# Side-chain replacements in a nanobody against a Mesorhizobium methyltransferase

The target, a SET domain-containing protein-lysine N-methyltransferase from Mesorhizobium: MVDKIFDRSNVVYVKNVPGKGRGLFANISFKLGDLIERAPTWEFDIEDGRFIDNTGLLEYYFARLDKGVTSNPPAWYIVFGLISIVNHSFNPNAKIIWTDEDSGAWASIVAIRDINVEEEITHRYTDISGYPSNINFIE

The starting nanobody: QVQLVESGGGLVQAGGSLRLSCAASGFDSSKYQMYWYRQAPGKEREWVAAISKRGGTTEYADSVKGRFTISRDNAKNTVYLQMNSLKPEDTAVYYCYVRKGRQYWGQGTQVTVSA

Folding the sequences together gives this model.
Amino acid sequence: MVDKIFDRSNVVYVKNVPGKGRGLFANISFKLGDLIERAPTWEFDIEDGRFIDNTGLLEYYFARLDKGVTSNPPAWYIVFGLISIVNHSFNPNAKIIWTDEDSGAWASIVAIRDINVEEEITHRYTDISGYPSNINFIE
Amino acid sequence: QVQLVESGGGLVQAGGSLRLSCAASGFDSSKYQMYWYRQAPGKEREWVAAISKRGGTTEYADSVKGRFTISRDNAKNTVYLQMNSLKPEDTAVYYCYVRKGRQYWGQGTQVTVSA
């Protein structure tokens, strides 16, 4: 019998969203504060970022704001999970919480209001102005 | 155990220069991007400069571009901040910072720029 690390996959599903590509959708109801997904990450620096920005990966990486500071430091993350395809909204129903561990950063997406079955899961990007100017953001 | 120790702060007149050092120990800093932050009285810490792990790329906050230069000497496990054309608004505690799984801060060094 294979181990049970795959159990987490039934709570969300992937679907095309017109004008936004793929998006993440609720397959169950979520209540305020519920964990939707927790995923490991890979941090990259400004030198790596200059190469990555010339690839299709520029649409999938994340920035974060460290606690207690007023501006984003120049560091970015690839999230190894479905969090990476969650679309932006200025009125989101979810947010990303970052947890630093010895092995590296983890990203968790949590509901910030009740989310109904088949509702799209969305979050607010940390800094839209930090993305290349050729990326179009669609609500 | 990760440690970052800043030095080189002090009192300087406007227009002057200072060079800060951050000695890293307990890890190989050449594998990590390194940062300088500062915190002025009554304000939250703000990012100032970053240098890539190999030292080939640097970035600066707009308020210091053209005046500050971050550099590193990986053989000495040390990061520097050269601060030129200092202004009174540069007065702050300057912190060295690294993310190595967890966040690590130095204890800071005071820079005071008099009019």

The site combines target helix residues I46, E47, D48 and R50, a loop from R64 to A75, and acidic side chains including E43, D45 and D100 to D102. Numbering is sequential along each chain and follows no antibody scheme. Every structure and outcome here is a model's prediction, untested by experiment.

## Round 1: Y97F and G101K

Q: What do Y97F and G101K do in the starting design's CDR3?

A: Predicted binding is much weaker, and no reliable pose emerges. F97 lacks the hydroxyl that hydrogen-bonds to target D66. Binder G101 grazes target D100 to D102, where lysine may find attractive charges but too little room.

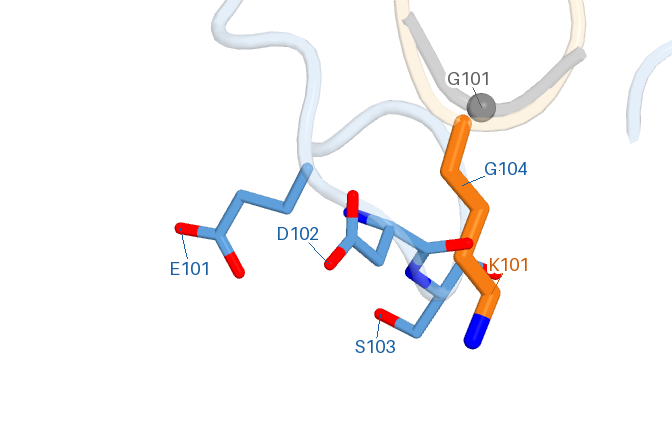
G101K laid onto the earlier pose near target E101 and D102, with old side chains gray, new ones orange and target residues blue. Here and below, any dashes link polar atoms that lie close in one sampled model; the text goes by what most predictions agree on, which may be fewer bonds.

## Round 2: Y35R and E59T

Q: How does Y35R in CDR1 fare alongside E59T in CDR2?

A: The pair is expected to hurt. R35 gains a salt bridge to target E43 but keeps only P73 of the two target prolines that tyrosine touches. T59 trades target I46 and an R50 salt bridge for P74. The pose shifts, and binder Q33 loses target D45 and I46, which may outweigh the gains.

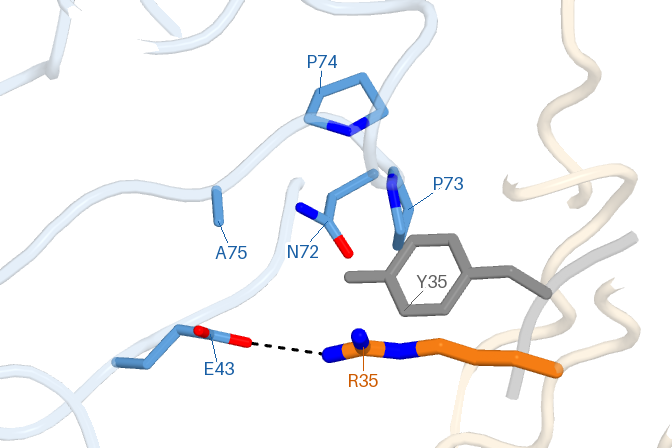
Y35R beside target E43, P73 and P74.

## Round 3: Y35Q and T57D

Q: What about Y35Q with T57D in CDR2?

A: Predicted binding falls sharply, with no dependable pose. Glutamine gives up the ring lying against target P73 and P74. Binder T57 touches target I46, E47 and R50, so aspartate may be repelled by E47 despite the nearby arginine.

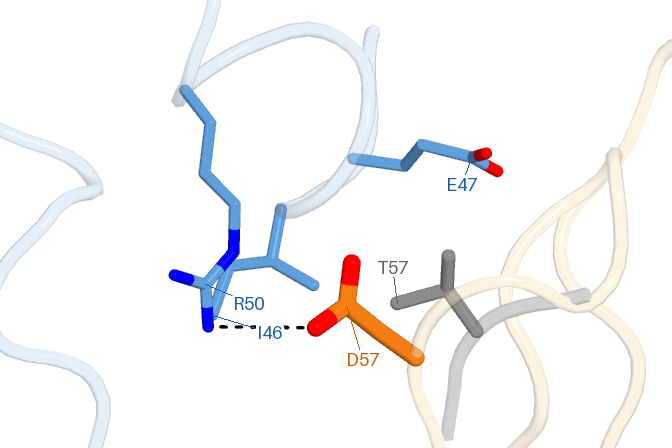
T57D with target I46, E47 and R50.

## Round 4: Y35F and G101P

Q: And Y35F together with G101P?

A: These are expected to hurt badly, leaving the pose uncertain. Phenylalanine keeps a ring for the target's prolines but loses the hydroxyl, while proline restricts the CDR3 backbone. Either could be responsible.

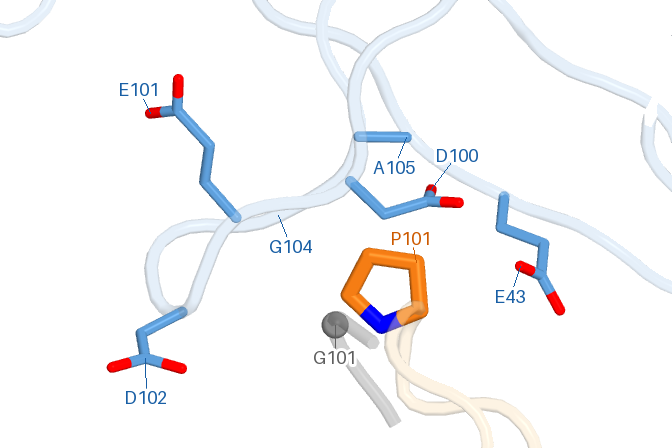
G101P near target D100, E101, D102 and G104.

## Round 5: S52R and G56E

Q: What follows from S52R and G56E in CDR2?

A: Much weaker predicted binding, without a trustworthy pose. Binder S52 touches target I46 and hydrogen-bonds to E47, in a space arginine may overfill. Binder G56 skirts that same E47, so glutamate could bring like charges together.

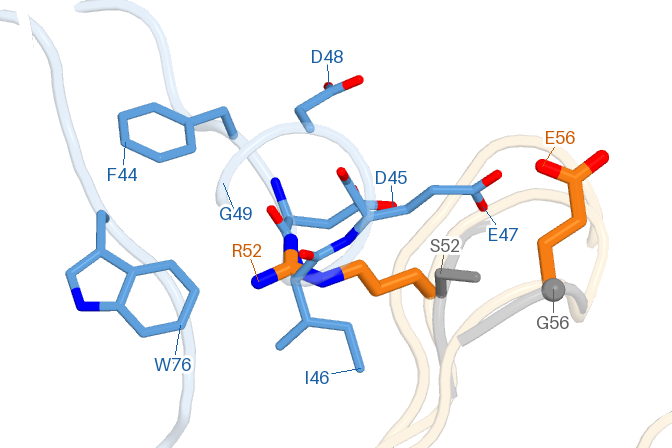
S52R and G56E laid onto the earlier pose near target I46, E47 and D48.

## Round 6: R54Y and E59K

Q: How does CDR2 respond to R54Y and E59K?

A: Predicted binding is stronger, and this becomes the running best. Binder R54 only brushes target E47, and Y54 has no lasting contact. K59 gives up the salt bridge to target R50 but keeps I46 and adds P74. Its hydrocarbon stem and positive tip plausibly suit a greasy patch in acidic surroundings. Binder T57 also takes over from S52 in hydrogen-bonding to target E47.

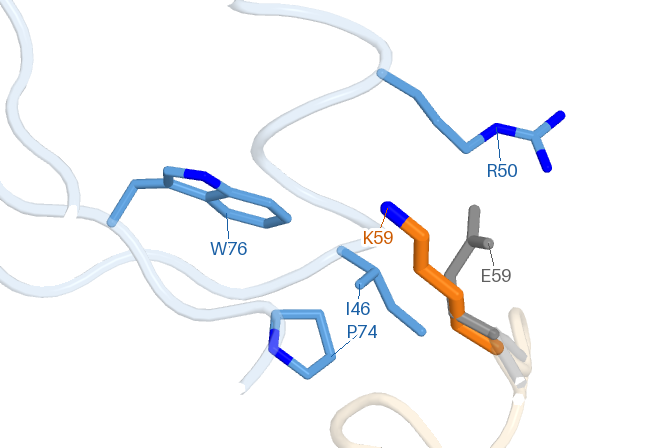
E59K among target I46, R50, P74 and W76.

## Round 7: A50I and K59I

Q: With Y54 and K59 in place, what comes of A50I and K59I in CDR2?

A: Predicted binding weakens. Both isoleucines touch target I46, but both positions lose target P74. As the pose shifts, binder Q33 and Y35 lose contacts with that proline too, suggesting that branched side chains here unseat the loop.

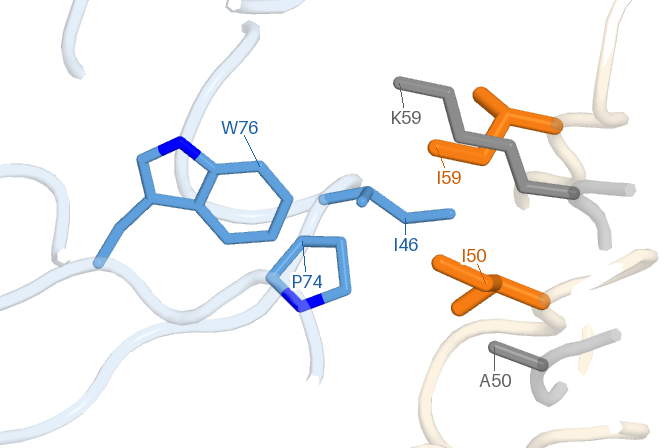
A50I and K59I near target I46, P74 and W76.

## Round 8: G56H and Y97Q

Q: Where do G56H and Y97Q leave the design?

A: Predicted binding is about the same, so neither is kept. H56 rests against target E47, while Q97 drops what is by now a marginal contact with target D66. Binder Y35 gains a hydrogen bond to the target's P74 backbone, but binder R99 loses salt bridges to target E43 and D100. These changes may cancel.

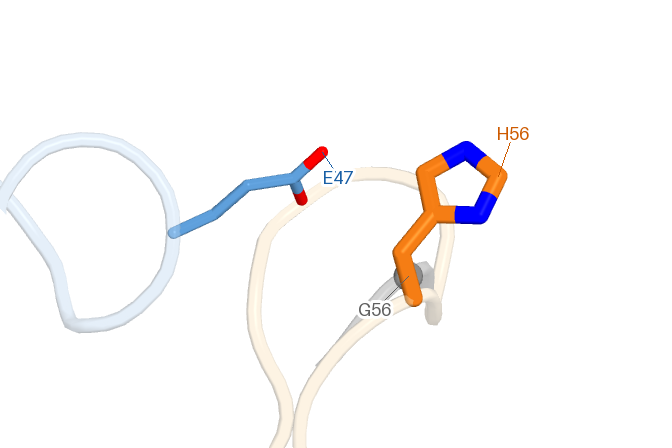
G56H beside target E47.

## Round 9: Q33D and Y35T

Q: What happens with Q33D and Y35T in CDR1?

A: A large loss of predicted binding, and no convincing pose. Binder Q33 hydrogen-bonds to the target backbone at I46 and P74. Aspartate is shorter, cannot donate such bonds and would sit near target D45. Threonine, meanwhile, removes the ring against the target's prolines.

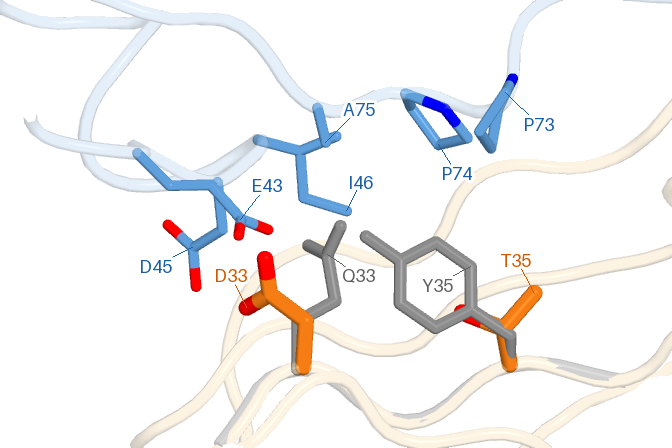
Q33D and Y35T laid onto the earlier pose near target D45, I46, P73 and P74.

## Round 10: G101K and R102K

Q: How do G101K and R102K fare in CDR3?

A: They are expected to hurt greatly, and the pose is unresolved. Binder R102 forms a salt bridge with target D102 and a hydrogen bond to the target's D100 backbone. Lysine keeps the charge but lacks arginine's branched array of donors. Crowding at binder position 101 is again possible.

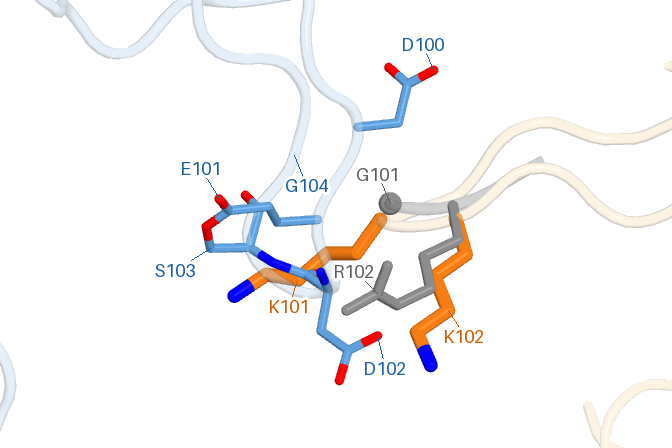
G101K and R102K laid onto the earlier pose near target D100, E101 and D102.

## Round 11: Q33L and K53R

Q: What is the effect of Q33L with K53R in CDR2?

A: Predicted binding is far weaker, with no credible pose. Leucine cannot make glutamine's hydrogen bonds to the target backbone. Arginine preserves the charge that pairs binder K53 with target D45 and D48, though its broader tip may fit differently.

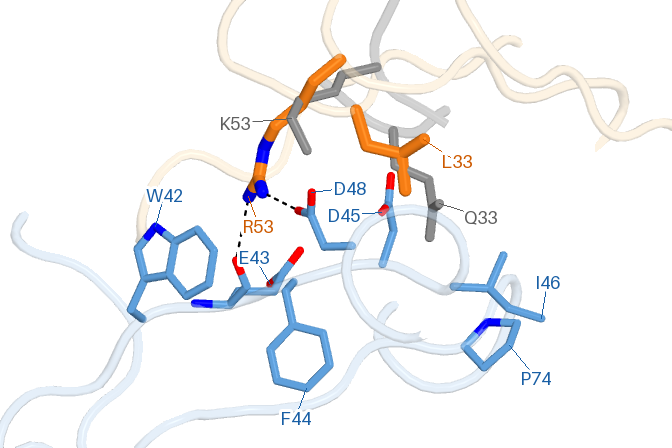
Q33L and K53R near target D45, I46, D48 and P74.

## Round 12: K59E and K100R

Q: What if K59E is paired with K100R in CDR3?

A: Weaker binding is predicted. E59 keeps target I46 but loses P74, and the earlier salt bridge to target R50 does not return. Binder position 100 has no stable contact in either form, which points tentatively to position 59, although binder R102 also loses its hydrogen bond to target D100.

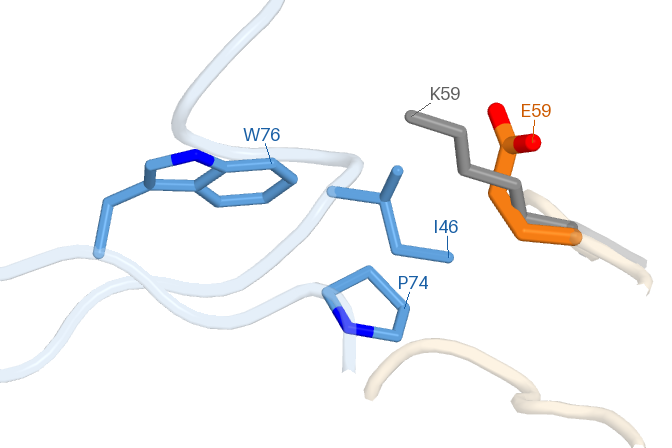
K59E with target I46, P74 and W76.

## Round 13: S52T and R99Y

Q: How about S52T with R99Y in CDR3?

A: Predicted binding drops steeply. Binder R99 forms salt bridges with target E43, D66 and D100, whereas neutral Y99 holds nothing consistently. T52 loses target I46 and E47, and the pose moves. Removing a positive charge from an acidic cluster is a likely cause, though not an isolated one.

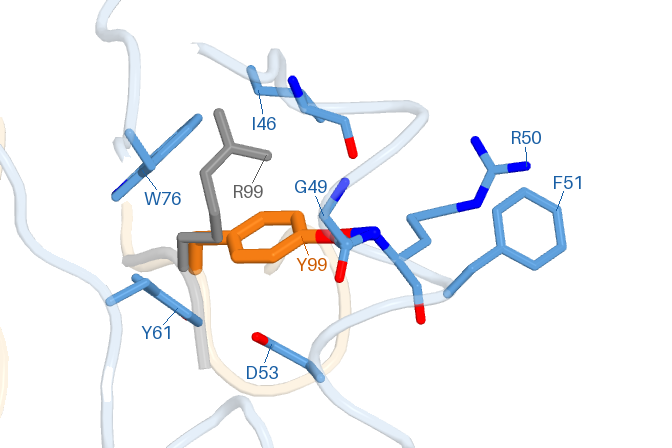
R99Y, with the old binder laid onto the new pose, near target R50, F51, Y61 and W76.

## Round 14: T57F and Y97Q

Q: What do T57F and Y97Q do together?

A: They are expected to help, and both enter the running best. F57 gives up threonine's hydrogen bond to target E47 but lies against target I46, E47 and R50. Q97 makes no persistent contact and was part of a neutral pair in round 8, so the ring is the likelier contributor. Binder K53 gains a salt bridge to target E47 and binder Y35 bonds to the target's P74 backbone, while binder R99 loses its bridges to target E43 and D100.

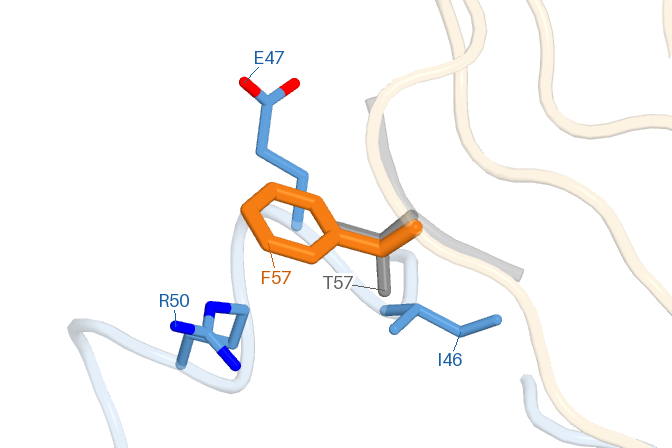
T57F against target I46, E47 and R50.

## Round 15: K59E and G101S

Q: On this running best, what results from K59E and G101S?

A: Predicted binding is much weaker, and no pose can be trusted. Binder K59 now touches target W76 as well as I46 and P74, a patch the shorter glutamate may cover poorly. Even serine could crowd binder position 101 against the target's D100 to A105 stretch.

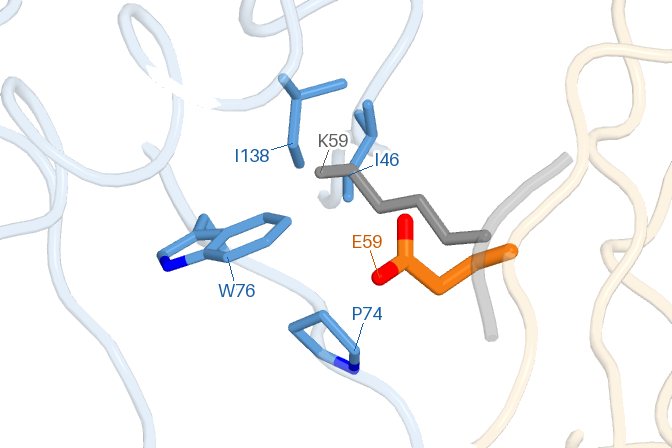
K59E near target I46, P74 and W76.

## Round 16: Y35L and Y54R

Q: What do Y35L and Y54R bring?

A: Together they are expected to hurt. L35 scarcely reaches target P73 and P74 and cannot make tyrosine's hydrogen bond. R54 finds no regular partner, and binder Q33 loses target I46. The missing tyrosine at position 35 offers the more direct explanation.

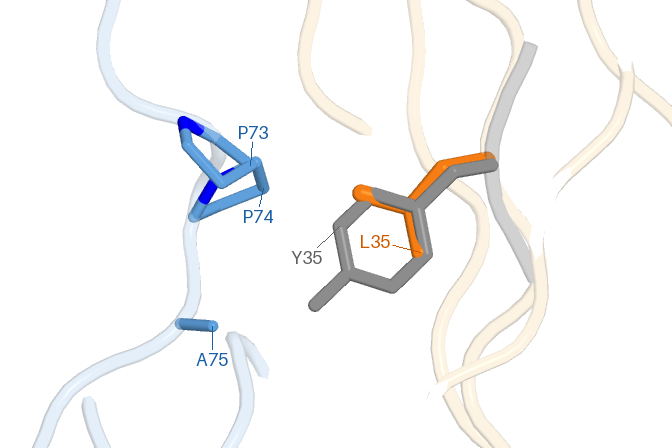
Y35L beside target P73, P74 and A75.

## What the predictions favor

The overall best comes from round 14 and carries R54Y, T57F, E59K and Y97Q. Its predicted binding is far stronger than the starting design's, and its interface is modelled with confidence.

Its sequence: QVQLVESGGGLVQAGGSLRLSCAASGFDSSKYQMYWYRQAPGKEREWVAAISKYGGFTKYADSVKGRFTISRDNAKNTVYLQMNSLKPEDTAVYYCQVRKGRQYWGQGTQVTVSA

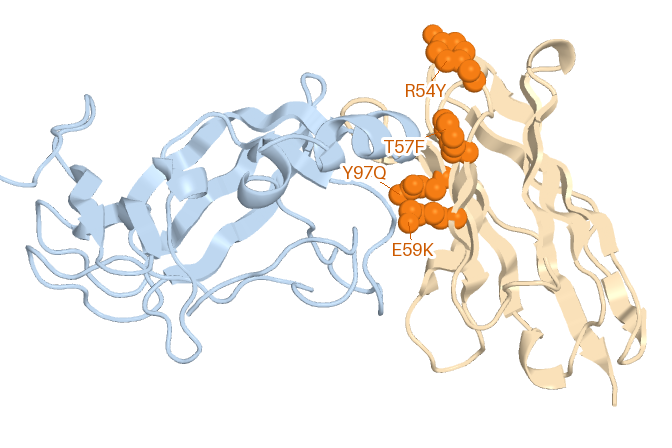
The final complex, with the target pale blue, the binder pale orange and side chains that differ from the start as orange spheres.

Because replacements come in pairs, single-position preferences are inferences. The predictions favor covering target I46, P73 and P74 with tyrosine at binder position 35, small alanine at 50, an aromatic ring at 57 and lysine at 59, supported by framework W47. Binder Q33 and Y35 supply hydrogen bonds to the target backbone, and framework Y37, E44 and R45 hold the target's G68 to T70 stretch.

The target's acidic patches appear to want positive partners: binder K53 for target D45, E47 and D48, binder R99 for target D66, and binder R102 for target D102. Binder positions 54 and 97 contribute little direct contact.

The predictions argue against acidic side chains at binder positions 33, 56, 57 and 59, and against enlarging A50 or S52. Above all, they favor keeping binder Y35 and G101, since every variant replacing either has weaker predicted binding.